# Mutating a minibinder against a Companilactobacillus protein

The target is a glyoxalase/fosfomycin resistance/dioxygenase domain-containing protein from Companilactobacillus, possibly just one domain of it: MKRGIELDMVVSDAMKTAKTFGKIFNLKILEVQSTLKDNDTVLVDMEGMHIHFLSKNEDVGFVVPVSAPETMWINVVVEDIKKTRDSALDMGLKLAIPITKEPYEGLYYMLLKDEDNYQWMVYQEDNN

The starting design is a 63-residue minibinder: MRSPEELAERKRVLKQILALVKRLKAEGDPRAEELYQILRHAARGGDDAPSAEELQRIYDEYS

A model of the two together, with the target as the first chain:
Amino acid sequence: MKRGIELDMVVSDAMKTAKTFGKIFNLKILEVQSTLKDNDTVLVDMEGMHIHFLSKNEDVGFVVPVSAPETMWINVVVEDIKKTRDSALDMGLKLAIPITKEPYEGLYYMLLKDEDNYQWMVYQEDNN
Amino acid sequence: MRSPEELAERKRVLKQILALVKRLKAEGDPRAEELYQILRHAARGGDDAPSAEELQRIYDEYS
């Protein structure tokens, strides 16, 4: 393993999740492994972060969240928030907070919810 | 990094270890928890996961 931080995320289907987010964000699949099930672990580089998607498997305690974790979330800064929204909706994600302009700083943001109840806060890149 | 043959053998041994964990748990064997954690770590995959040979040795130890 490389020095740094990686994120492990238990999801309903690791390959489907990687393909879904590959249509929404800048994502490269780095490795696919079969452990207890076929293609049940997928390592990706998503927007510069390494993430291991792990397919749910009760036999080893890999469970998907029943509701969004409230104590930690992922923020993603994108070039074109409207394009990202359209791609996410096309892929079946839900728009939990619509694109909104923060009144003091002028940043655009939205909140996406995926099929496994993870929430993704997305910000429009600051175009100075 | 690992060959297809190595990965296939790892999958086979991982399934045997899962079956052994379930048996030890049903018998109330206190080693079940230790083996379960080894299995759970191996099921994550990646470069730090045990080899098929290491997993086979672990299986033999607990069987």

The binder's first two helices face target residues E31 to D38, which run from a strand into a loop, and another target loop, D59 to F62. Nearby, target D8 offers a negative charge.

The structures here are models, and every effect on binding comes from computation rather than experiment. Each mutant is built on and compared with the current lead, initially the starting design.

## L18E

What does a negative charge do on helix 1? Prediction: it is harmful.

Binder L18 rests against target D59. Glutamate reaches target L36 but sits close to that aspartate, so repulsion is a likely cause.

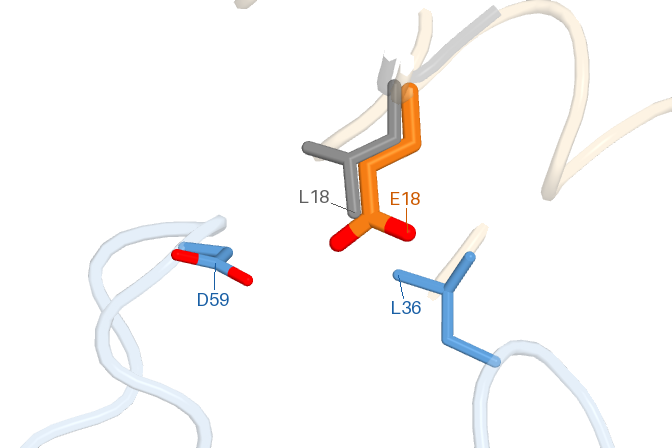
L18E near target L36 and D59, with the old side chain gray, the new one orange and target residues blue. Dashes in these pictures mark polar contacts in a single prediction; the text follows the consensus of the predictions, so the two can differ.

## K15E, K22E and L39Q

What if two lysines reverse charge and a leucine turns polar? Prediction: the combination is very harmful.

In the lead, binder K15 touches target L36, K22 forms a salt bridge with target D59, and L39 meets target L36 and V60. The mutant cannot be placed reliably. Lost charge pairing and lost hydrophobic contact could both contribute.

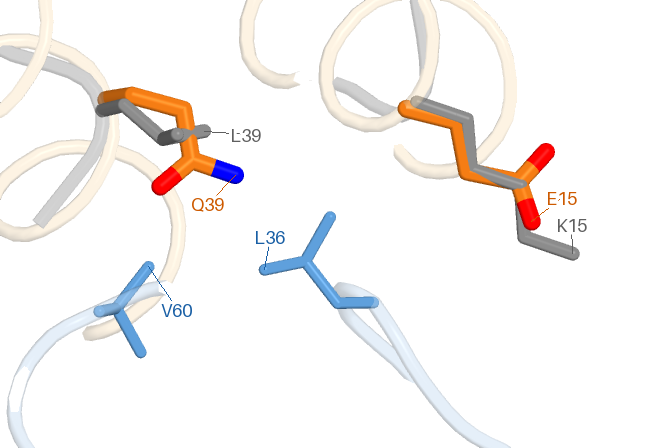
L39Q and K15E overlaid on the earlier pose, with target L36 and V60.

## K15Q and I38A

How do a neutral amide and a smaller side chain fare? Prediction: harmless, with no real change.

Binder Q15 trades lysine's packing against target L36 for a hydrogen bond to its backbone, perhaps an even exchange. Binder position 38 has no lasting target contact either way.

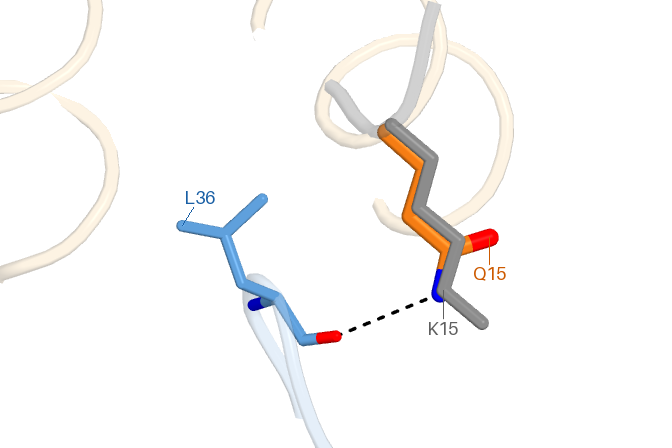
K15Q beside target L36.

## L7Q and L14S

Can polar residues replace two helix 1 leucines? Prediction: the pair is helpful, and becomes the current lead.

Binder L7 has no consistent contact, whereas Q7 lies along target Q33 and S34 and hydrogen-bonds to the V32 and S34 backbone. Binder S14 keeps leucine's contact with target T35 and adds a backbone hydrogen bond. Binder R10 also starts bonding to target S34 and T35.

This stretch seems to suit polar partners for its exposed backbone, though neither mutation is tested alone.

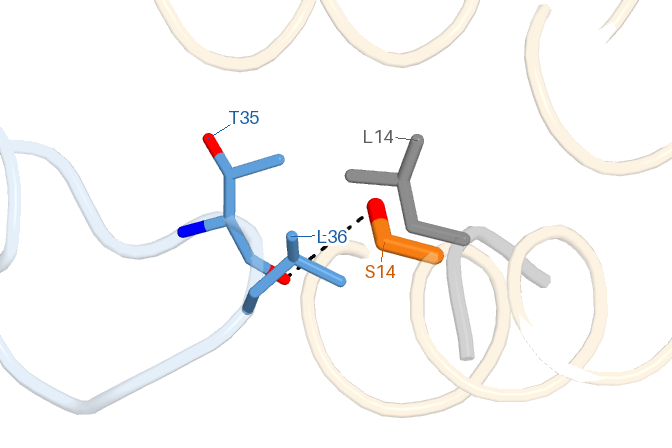
L14S with target T35 and L36.

## A43V

Does extra bulk on helix 2 matter? Prediction: harmless, but no advance.

Binder A43 touches target T35 and F62, and its backbone bonds to target T41. Valine keeps these contacts and reaches target L36, while binder K11 loses touch with that leucine. The changes may cancel.

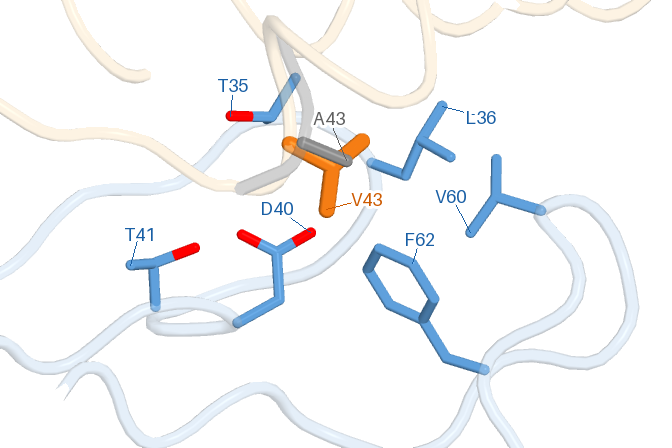
A43V among target T35, L36, V60 and F62.

## R2F, A43V and Y62F

What about that valine alongside two phenylalanines? Prediction: together they are helpful, and all three carry forward.

Binder R2 only grazes target E31 and Q33, while F2 settles against Q33. Binder V43 again reaches target L36, and binder position 62 stays off the interface. Since A43V alone is neutral, the phenylalanines probably contribute, separately or in combination.

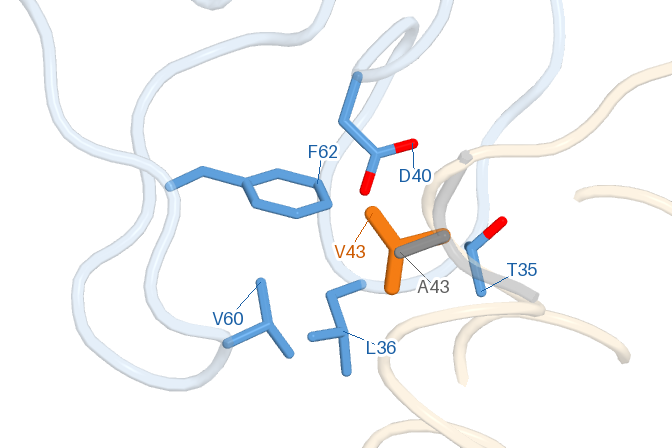
A43V with target T35, L36, V60 and F62 around it.

## F2R, S14L and V43A

What happens when three positions revert? Prediction: a very harmful result.

Binder R2 gives up the packing against target Q33, L14 loses the hydrogen bond to target T35, and A43 no longer reaches target L36. Binder Q7 and R10 lose backbone bonds too, suggesting that leucine may crowd the polar network.

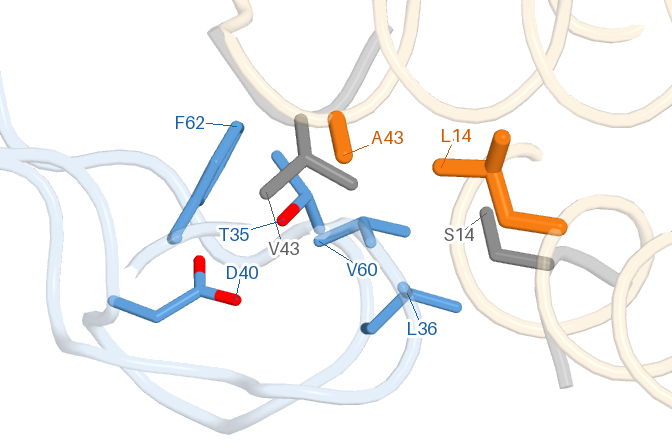
V43A and S14L near target T35, L36, V60 and F62.

## R10K, L18F and R40F

Can the interface take a lysine and two aromatic rings? Prediction: this set is strongly harmful.

In the lead, binder R10 bonds to target S34 and T35, L18 touches target L36 and D59, and R40 bonds to the target V60 backbone. Lysine has fewer hydrogen-bond donors than arginine, and rings need room, but without a trustworthy pose the cause stays open.

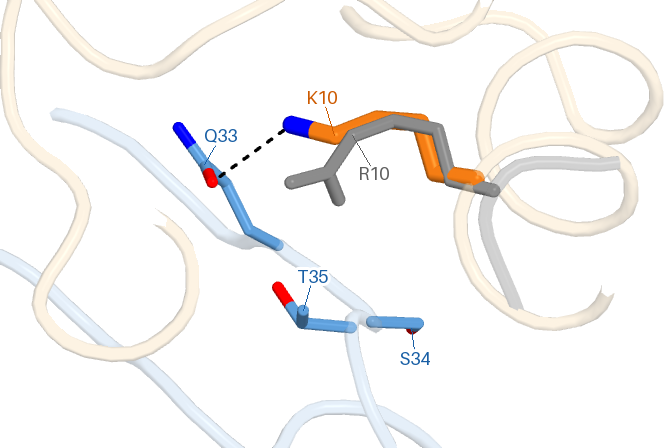
R10K beside target Q33, S34 and T35.

## Y36E and R40M

How much do helix 2's bonds to the target backbone matter? Prediction: this double swap is harmless.

Binder Y36 bonds to target V60 and G61, whereas E36 merely brushes target D59. Binder M40 loses arginine's bond but still covers target V60 and F62. New links may compensate: the binder A42 backbone bonds to target T35, and binder R44 pairs with target E6.

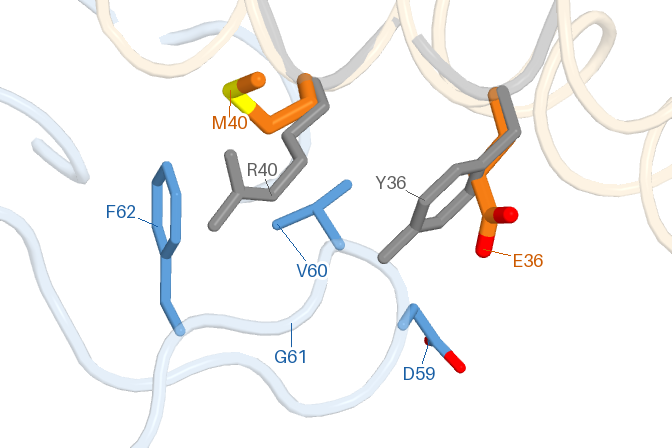
R40M and Y36E along the target loop from D59 to F62.

## R10E, L18R and R40Q

What follows from rearranging the charges? Prediction: severe harm.

No dependable pose emerges. Binder R18 could in principle pair with target D59, but E10 cannot donate arginine's hydrogen bonds, and Q40 offers less nonpolar surface to target V60 and F62.

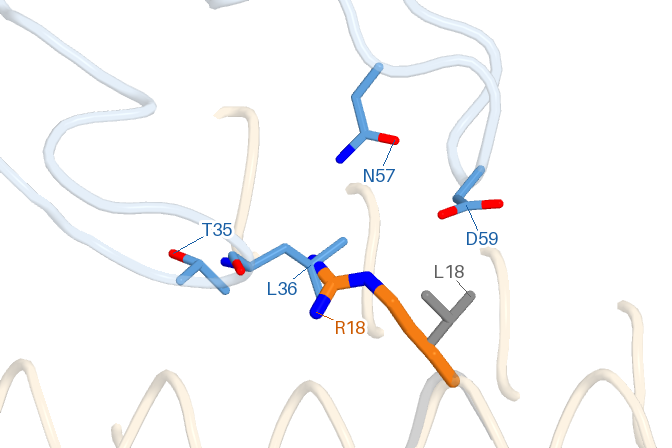
L18R overlaid on the earlier pose, near target L36 and D59.

## V13I and V43A

What if one side chain grows while another shrinks? Prediction: the trade is harmless, leaving the lead as it is.

Binder position 13 stays clear of the target. Binder A43 loses packing against target T35 and L36 but keeps F62 and the backbone bond to T41. Valine appears optional here.

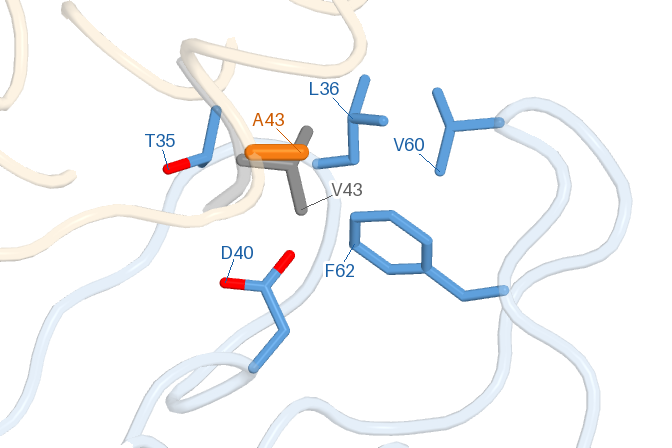
V43A facing target T35, L36, V60 and F62.

## R10E and R40F

Can glutamate and phenylalanine stand in for two arginines? Prediction: they are very harmful.

Binder E10 loses the hydrogen bonds to target S34 and T35, and neighboring Q7 loses its bond to target V32. Binder F40 touches target F62 but lets go of V60. Because methionine is tolerated at 40 alongside Y36E, the loss plausibly reflects position 10, the ring's shape, or both.

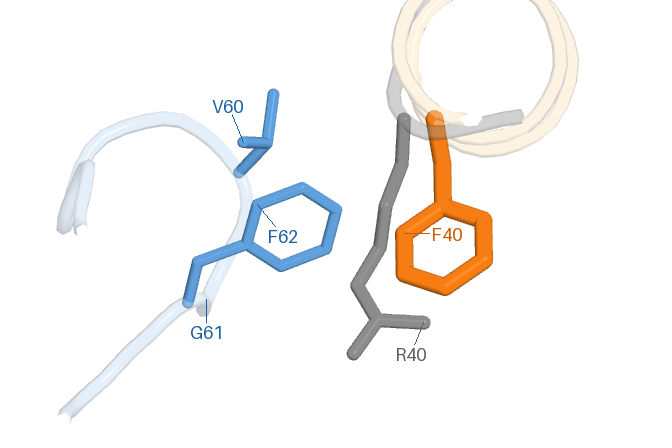
R40F by target V60, G61 and F62.

## S3D, Q7D and K15Q

How does a more acidic N-terminal region fare? Prediction: the mutant is harmful.

Binder position 3 makes no regular contact, and Q15 again bonds to the target L36 backbone. Binder D7 keeps the bond to target S34 but loses V32, and binder F2 leaves target Q33. With K15Q tolerated earlier, the shorter, charged D7 is the likelier cause.

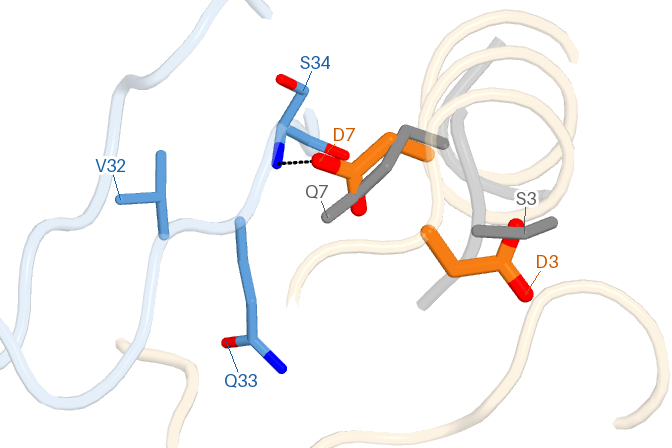
Q7D and S3D with target V32, Q33 and S34.

## H41D

What does an aspartate do in helix 2? Prediction: it is helpful, and joins the current lead.

Neither histidine nor aspartate at binder position 41 touches the target consistently, so the contacts do not explain the gain.

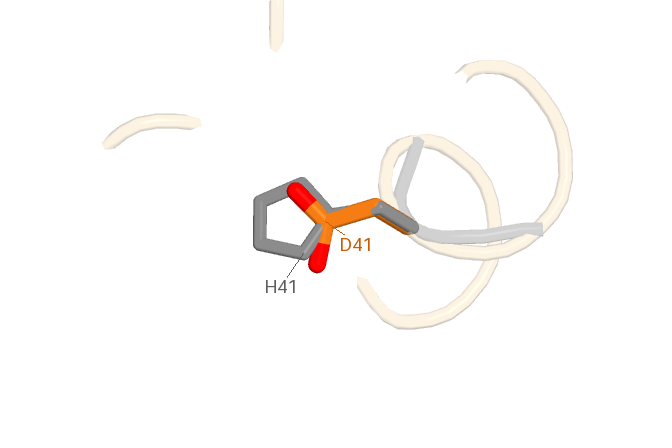
H41D, with no target residue near enough to draw.

## A42H and R44K

Can lysine replace arginine, with a histidine nearby? Prediction: the pair proves highly harmful.

Binder R44 forms salt bridges with target E6 and D8, and its backbone bonds to target H52. K44 touches only target F62, while binder H42, like alanine, skims the surface. Arginine's reach and shape may matter beyond its charge, though histidine could share the blame.

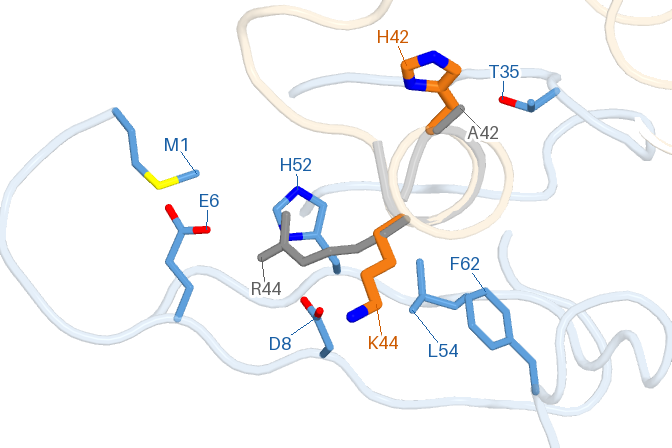
R44K and A42H with target residues including E6, D8, T35 and F62.

## A49I

What does a larger hydrophobic residue do in the loop after helix 2? Prediction: a harmful change.

Binder A49 scarcely meets target Q33. Isoleucine sits against it, but binder F2 loses its contact there and G46 loses its backbone bond. The new contact seems to displace more useful ones.

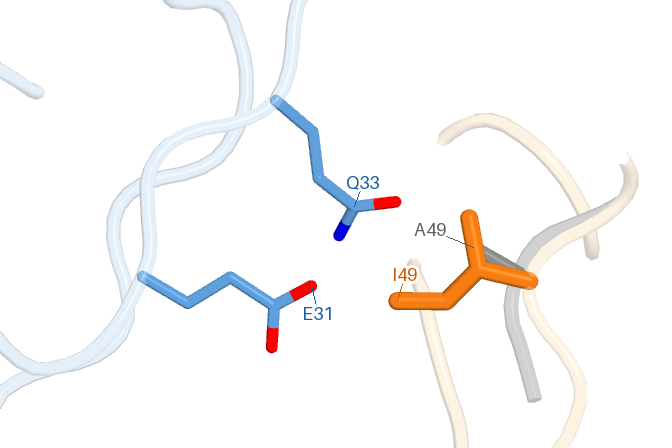
A49I next to target E31 and Q33.

## K11E, R40N and R44H

What if three basic residues are replaced? Prediction: doing so is extremely harmful.

The lead pairs binder K11 with target D38 and binder R44 with target E6 and D8, while R40 covers target V60 and F62. The mutant finds no reliable placement, plausibly because it removes positive charge facing an acidic surface and adds a negative one.

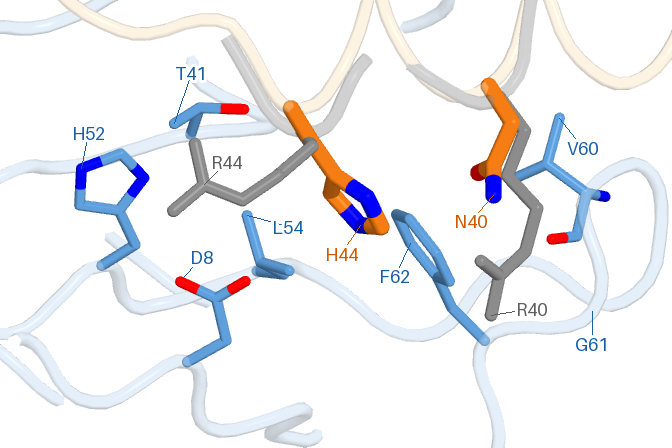
R44H and R40N overlaid on the earlier pose, near target D8, H52, V60 and F62.

## S14V and A49Y

Do two bulkier side chains fit? Prediction: they are strongly harmful.

Binder V14 touches target T35 and L36 but lacks serine's hydrogen bond. Binder Y49 spreads over target E31 and Q33, while binder Q7 and R10 lose backbone bonds. Either mutation could be disturbing that network.

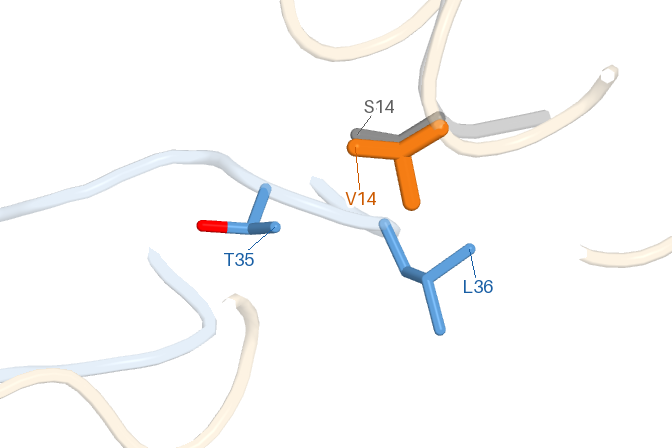
S14V beside target T35 and L36.

## Y36L

Can leucine take the tyrosine's place? Prediction: the swap is harmful.

Leucine at binder position 36 still touches target V60 but cannot bond to the V60 and G61 backbone. Those bonds may be useful, yet Y36E loses them harmlessly alongside R40M, so their value appears to depend on context.

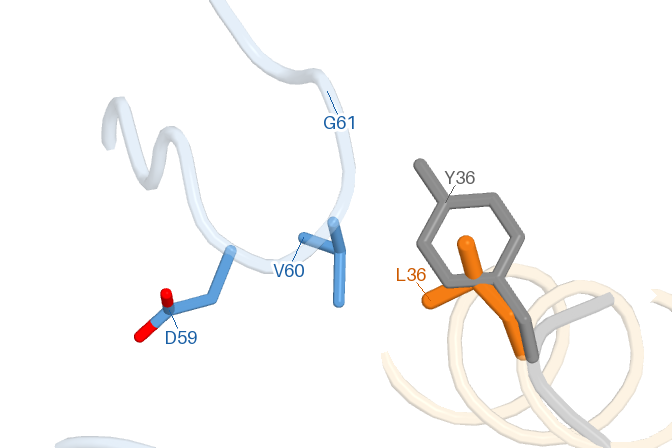
Y36L with target D59, V60 and G61.

## The final design

The best design carries R2F, L7Q, L14S, H41D, A43V and Y62F. It is predicted to bind far better than the start, with a confidently modelled interface.

Final sequence: MFSPEEQAERKRVSKQILALVKRLKAEGDPRAEELYQILRDAVRGGDDAPSAEELQRIYDEFS

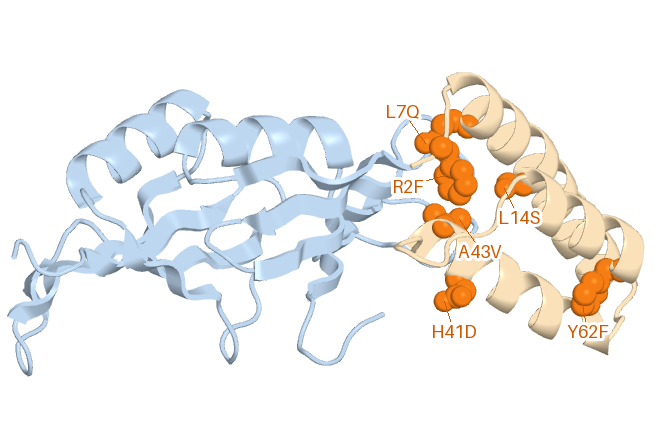
The final complex, with the target pale blue, the binder pale orange and changed side chains as orange spheres.

## What this target wants

Along target V32 to T35, the predictions favor hydrogen-bonding partners: glutamine at binder position 7, arginine at 10 and a small serine at 14. They also favor positive residues opposite the target's acids, with binder K11 at D38, K22 at D59 and R44 at E6 and D8. Most of this evidence comes from combined mutations.

Target L36, V60 and F62 appear to suit nonpolar cover from binder L18, L39, alanine or valine at 43, and a long, flexible side chain at 40. Tyrosine is preferred over leucine at binder position 36. Binder F2, against target Q33, belongs to a favorable combination, and binder D41 helps for reasons the contacts leave unclear.

The predictions argue against acids at binder positions 7, 10, 11 and 18, larger hydrophobic residues at 14, and bulk at 49, where added packing comes with lost contacts nearby.